Substitutions in a minibinder against a Bifidobacteriaceae flavodoxin

The binder covers a flavodoxin surface built largely from loops and the strands beside them. Tryptophans cluster in one part, serines, threonines and glycines line another, and a helix along the edge offers asparagine and arginine side chains. The target comes from Bifidobacteriaceae, and the binder is a helical miniprotein of 84 residues.

Target sequence: MKALVVYFTESGCTRRVAQTIAEATGATLHELKAAEPYTAADLDWRDPGSRVNREANDPTERQSVKLEDTSVPDWDSYNVVFIGAPVWWGVAAWPIDDFLTSNDFTGKKLAAFVTSSSSSFGNESDVKDMAKGAQWLGGKRFPSSASDSAIRSWLESLTL

Starting binder: MLTVKEIKERMPELSVLSDSFVESFFQQLFSEEKSLEFIEEAKKYKEENGITDNDPSSMKEVLFGAFIIFAKKHPDVKPPFDQQ

The two are predicted to dock like this:
């Protein structure tokens, strides 16, 4: 098994879960960054005019969100991929969509994780469908405070 | 607390969305009374914004927009959104 953890985060809670996965699996960590970084004002869900709310409500604006770089060094060498994001409006934060649709997952196993204190992983099937060619292992939601043991138990449940 | 089945019975247009997606909006509400109020907010949002299509994209817009309005009325309610 050669594993990769790819993740998007704004405050670092998804990074902590990603780090635990990498420690448990020996995976390489790879952070995704939006081509236009999100500011605190962009993430203000109470403001109807905020960037995140415009993107949530307009599929064209949401689909226009690009990453700085969708490539991964030695992409072909990884046979297990974990992808992580916070929950935004009930779904995995959509900046990861650019990564999922830009890469060929043929011959790779894929698991997804989202971080949220209370929200479900509401679009697990969409994440699966965007990752063309992947063997889907499943998705999981973790609170930001998830213990290392809870994360390791999830990894043990996967057919890696 | 309302089940996703009961929610979809009260607003059938939501049937185009997966149960887990619908549930993500209602888990934050913690009471049947707030859930019923949010359903009414979603119906009102759909009507007032002229959203006549019931495809998944349109119904997601209804839930997003209605939740923003609802949360202004209920400052203790958390959205299905983590800034983390």
């Amino acid at each position: 098994m050669k594993a990769l953890v790819v993740y998007f985060t704004e405050s670092g809670c998804t990074r902590r879960v990603a780090q635990t996965i990498a420690e448990a699996t020996g995976a390489t960590l790879h952070e995704l960054k939006a081509a236009e970084p999100y500011t605190a004002a962009d993430l203000d869900w109470r403001d109807p005019g905020s960037r995140v709310n415009r993107e949530a409500n307009d599929p064209t604006e949401r689909q226009s969100v690009k990453l700085e770089d969708t490539s991964v060094p030695d992409w072909d060498s990884y046979n297990v991929v974990f992808i992580g994001a916070p929950v935004w409006w009930g779904v995995a934060a959509w900046p990861i969509d650019d990564f999922l649709t830009s890469n060929d997952f043929t011959g790779k196993k894929l698991a997804a994780f989202v971080t949220s204190s209370s929200s479900s992983f509401g679009n697990e099937s969409d994440v699966k469908d965007m990752a063309k060619g992947a063997q889907w292992l499943g998705g999981k939601r973790f609170p930001s405070s998830a213990s290392d043991s809870a994360i390791r138990s999830w990894l043990e449940s996967l057919t890696l | 607390m309302l089940t996703v089945k009961e929610i979809k019975e009260r607003m059938p247009e939501l049937s185009v969305l997966s149960d887990s997606f619908v549930e993500s909006f209602f888990q934050q509400l913690f009471s049947e009374e707030k859930s019923l109020e949010f359903i009414e907010e979603a119906k009102k949002y759909k009507e007032e914004n002229g959203i006549t299509d019931n495809d998944p994209s349109s119904m997601k817009e209804v839930l997003f927009g209605a939740f923003i309005i609802f949360a202004k009325k209920h400052p203790d309610v958390k959205p299905p959104f983590d800034q983390q």

All structures and binding effects here are model predictions, and experiments might show something different.

Mutant 1. In the model, Q83Y renders the binder about as sticky toward the target as the starting design, which is the first baseline. An aromatic ring replaces an amide in the binder's C-terminal loop. Neither version can be placed reliably on the target, so there are no contacts to compare. The baseline stays.

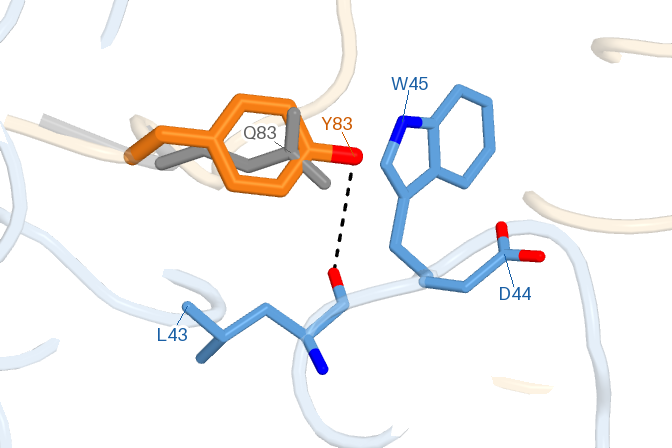
Q83Y with target Leu43, Asp44 and Trp45, showing the old side chain in gray, the new one in orange and target residues in blue. The close-ups each come from a single predicted structure, whose polar contacts are dashed; the discussion ignores those that don't recur across predictions.

Mutant 2. Under Q84A, the predicted affinity hardly moves. Trimming the binder's last side chain to a methyl group leaves the binding mode as uncertain as before, and Gln84 is retained.

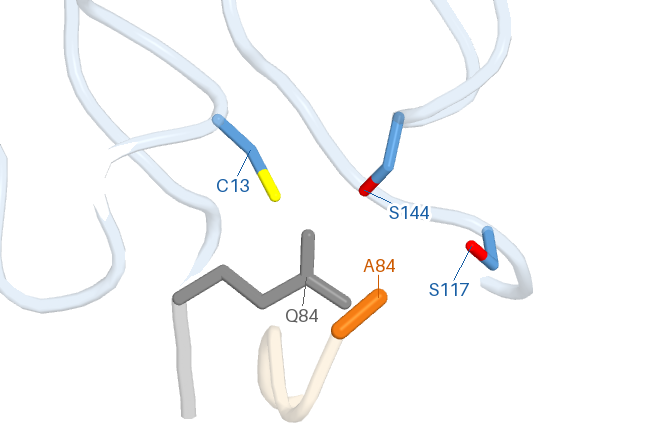
Q84A with target Cys13, Ser117 and Ser144, the old binder laid onto the new pose.

Mutant 3. P80F makes the binder bind worse, by prediction. Neither version has a dependable placement, so contacts cannot explain the loss. Proline restricts the backbone, and phenylalanine may leave this binder loop less ordered. Pro80 stays.

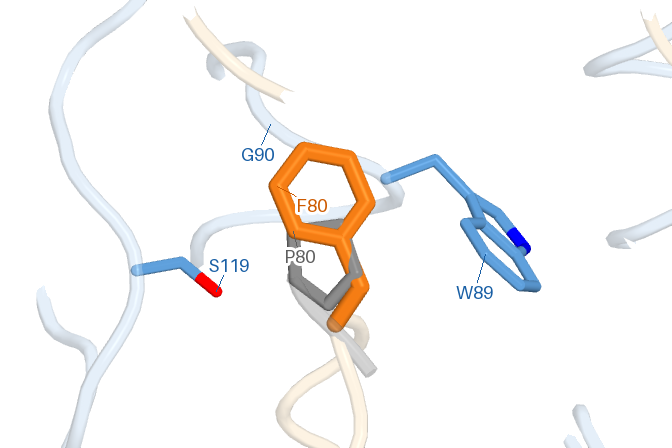
P80F with target Trp89, Gly90 and Ser119.

Mutant 4. Introduced into the binder, P79I compromises the computed affinity. The complex is again unresolved before and after. Isoleucine is hydrophobic but lacks the proline ring, so loop stiffness may matter here too. The substitution is dropped.

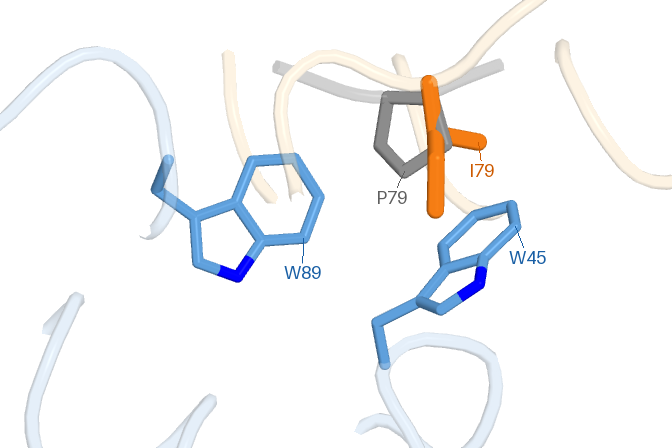
P79I with target Trp45 and Trp89.

Mutant 5. As modelled, F21D renders the binder less sticky toward the target. A small carboxylate replaces an aromatic ring in binder helix 3. Lost hydrophobic packing is a plausible cause, though there is no trustworthy pose to check it against. Phe21 is kept.

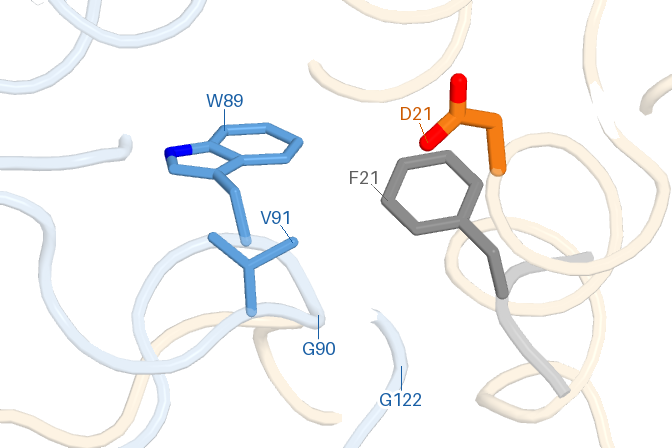
F21D with target Trp89, Gly90, Val91 and Gly122.

Mutant 6. Under Q83G, the predicted affinity moves sharply upward. The binder, previously without a settled position, now docks with the Gly83 backbone hydrogen bonded to target Thr14 and Thr115. Glycine has no side chain and allows unusual backbone angles, which probably lets the tail approach these threonines as neither glutamine nor tyrosine can. This mutant becomes the baseline.

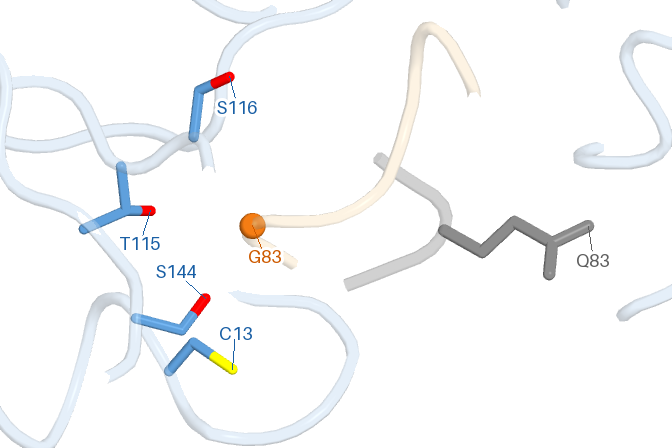
Q83G with target Cys13, Thr115, Ser116 and Ser144, the old binder laid onto the new pose.

Mutant 7. F64I is predicted to make the binder bind better. In binder helix 5, Phe64 lies against target Ala56, Asn57 and Trp89, whereas Ile64 touches only Trp89. Elsewhere, binder Gln28, Glu61 and Ile68 gain contact with target Ser118, Asn57 and Trp89, respectively, while binder Ser24 loses its hydrogen bonds to the backbone of target Gly90 and Ser120. The smaller hydrophobic side chain may let its neighbors settle closer. Ile64 joins the baseline.

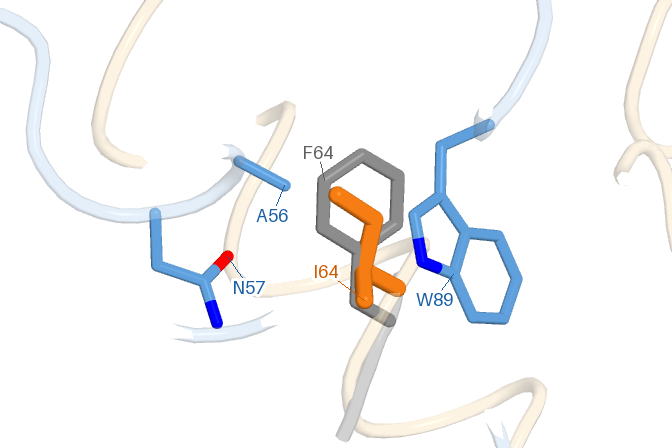
F64I with target Ala56, Asn57 and Trp89.

Mutant 8. Introduced into binder helix 5, S57Q improves the computed affinity. Ser57 only grazes target Asn57 and Pro59. Gln57 rests against Pro59 and hydrogen bonds to target Arg62 and the backbone of Ala56. The longer side chain appears to carry a polar group to partners beyond serine's reach. The substitution is carried forward.

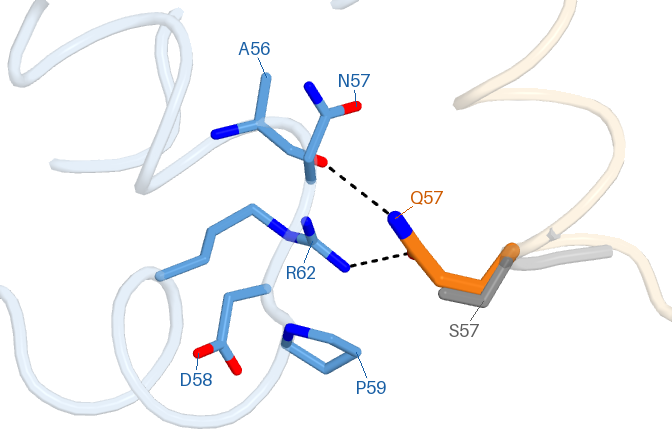
S57Q with target Ala56, Asn57, Pro59 and Arg62.

Mutant 9. In the model, F67E renders the binder far less sticky toward the target. Both side chains reach from binder helix 5 to target Trp89, but a carboxylate likely pays heavily for shedding water beside an indole ring. Binder Gln57 also loses its hydrogen bonds to target Ala56 and Arg62, and binder Ser20 its bond to target Gly122. New bonds from binder Gln27 to target Ser120 and binder Asp82 to target Ser117 do not compensate. Phe67 stays.

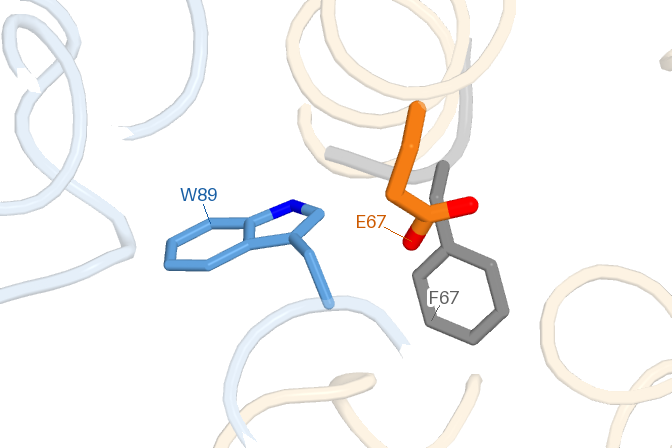
F67E with target Trp89.

Mutant 10. Under F81W, the predicted affinity moves downward. Either ring on this binder loop nestles among target Trp45, Val52, Trp88 and Trp89. Next door, binder Asp82 leaves target Thr115 and hydrogen bonds to Ser117. The ring's unchanged partners do not explain the loss, though the larger indole may fit the pocket less comfortably. The baseline keeps Phe81.

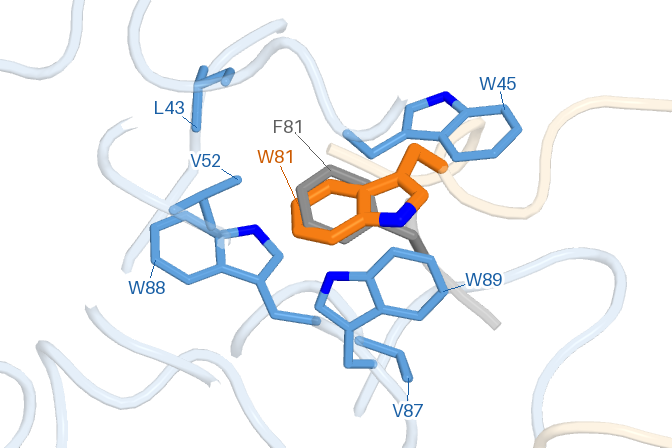
F81W with target Trp45, Val52, Trp88 and Trp89.

Mutant 11. I64E makes the binder bind far worse, by prediction. Glu64 meets target Trp89 as Ile64 does, while binder Asp82 trades target Thr115 for Ser116 and Ser117. Since both isoleucine and phenylalanine are nonpolar, the likely problem is the charge now pressed against the tryptophan. A contact can persist even when its chemistry is unfavorable. Ile64 is retained.

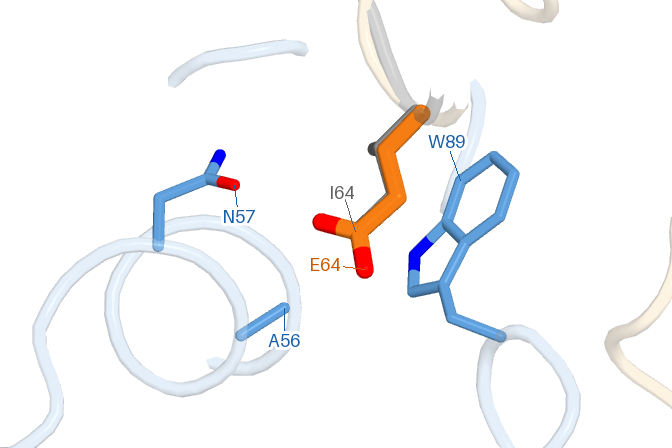
I64E with target Ala56, Asn57 and Trp89.

Mutant 12. Introduced into the binder, F67Y roughly conserves the computed affinity. Tyr67 leans on target Trp89 just as Phe67 does. Set beside the glutamate result, this suggests that the ring supplies the useful packing and the hydroxyl adds little. The baseline is unchanged.

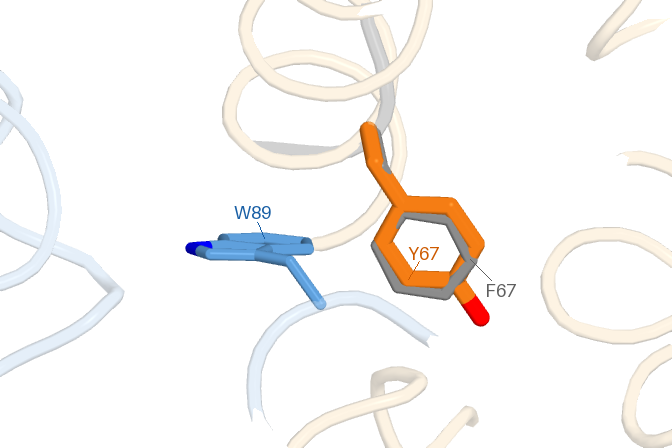
F67Y with target Trp89.

Mutant 13. Together, I64W and D82V render the modelled binder far less sticky toward the target. In the baseline, binder Ile64 touches target Trp89, and binder Asp82 sits against target Pro86, Thr115 and Ser116, hydrogen bonding to Thr115 and pairing backbones with Val87. The mutant has no reliable docking position. Tryptophan may crowd helix 5 and valine may suit the polar site poorly, but their effects cannot be separated. Both are dropped.

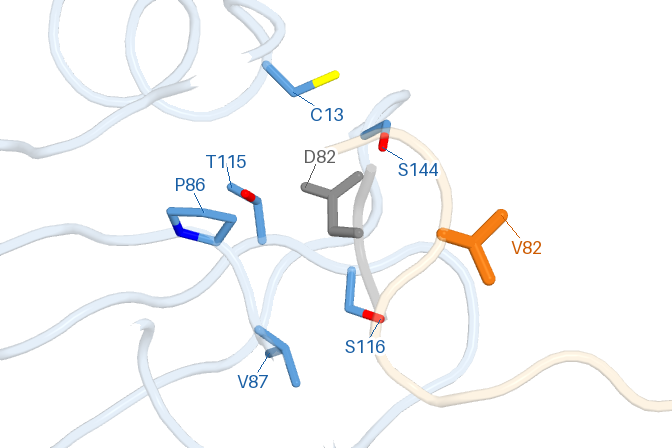
D82V with target Pro86, Val87, Thr115 and Ser116.

Mutant 14. Under Q27S and E61K together, the predicted affinity moves upward. In binder helix 3, Ser27 keeps the hydrogen bond that Gln27 makes to the backbone of target Ser120. In helix 5, Lys61 touches target Asn57 as Glu61 does, despite the reversed charge. Elsewhere, binder Phe21 gains a backbone hydrogen bond with target Gly122, and binder Asp82 shifts from target Thr115 to Ser116 and Ser117. That shift also accompanies I64E, so it is a doubtful explanation, and neither substitution can be credited alone. Both enter the baseline.

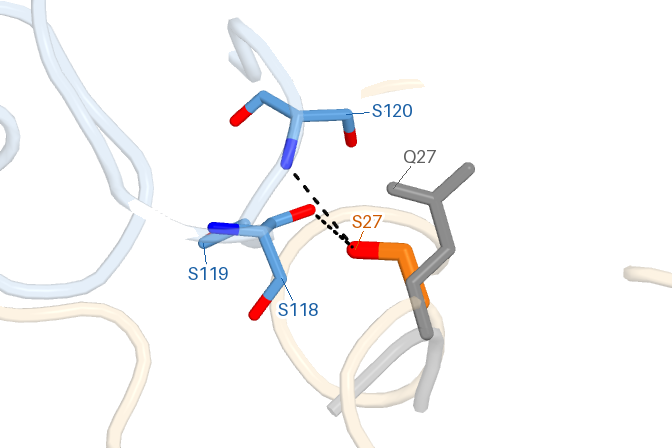
Q27S with target Ser118, Ser119 and Ser120.

Mutant 15. Q57E is predicted to make the binder bind much as before. Glu57 keeps the contact with target Pro59 and forms a salt bridge with Arg62 in place of a hydrogen bond. It loses the bond to the backbone of target Ala56, as fits a carboxylate with no hydrogen to donate. Gain and loss seem to cancel, and Gln57 stays.

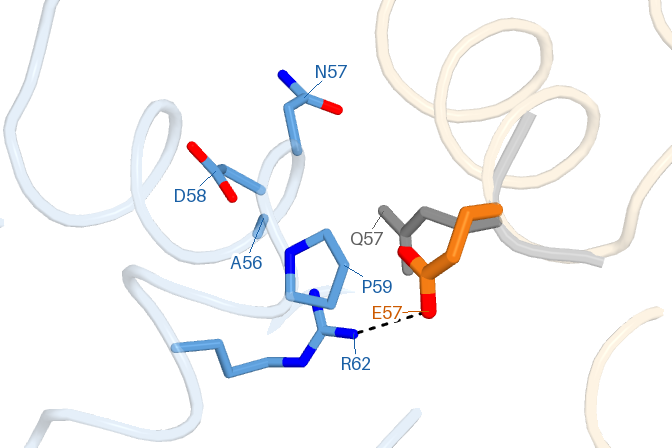
Q57E with target Ala56, Pro59 and Arg62.

The best design is mutant 14, which carries Q27S, S57Q, E61K, F64I and Q83G. Its interface is modelled with confidence, and it is predicted to bind far better than the starting design.

Final binder: MLTVKEIKERMPELSVLSDSFVESFFSQLFSEEKSLEFIEEAKKYKEENGITDNDPQSMKKVLIGAFIIFAKKHPDVKPPFDGQ

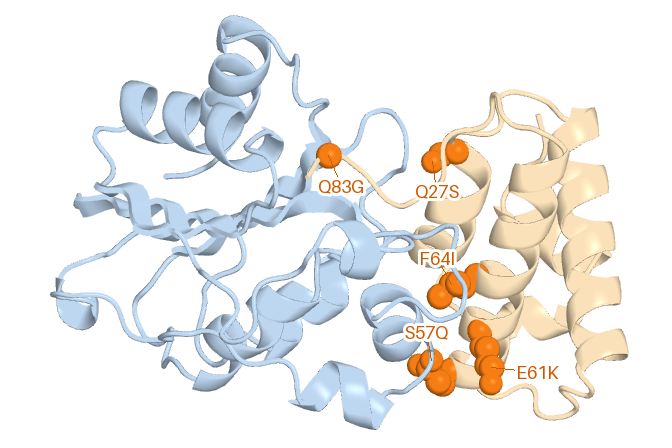
The whole final complex, with the target in pale blue, the binder in pale orange and the side chains that differ from the start as orange spheres.

The predictions favor a binder whose C-terminal loop lies close along the target and bonds through its backbone. That means glycine at 83, beside target Thr14 and Thr115, and phenylalanine at 81, in the pocket of target Leu43, Trp45, Val52, Trp88 and Trp89. Binder Pro79 and Pro80, which meet target Trp45 and Trp89 in the final model, are worth keeping. Binder Asp82 offers a polar partner to target Ser116 and Ser117, although it is never varied alone.

On the binder's helices, the predictions favor nonpolar cover for target Trp89, with isoleucine at 64 and phenylalanine or tyrosine at 67. They also favor Phe21 against target Val91, and a long polar side chain at 57, glutamine or glutamate, that reaches target Arg62. Binder Ser27 and Lys61 are supported only as a pair. They disfavor carboxylates at 21, 64 and 67, a larger ring at 81, bulky side chains at 83, and large hydrophobic replacements for the loop prolines.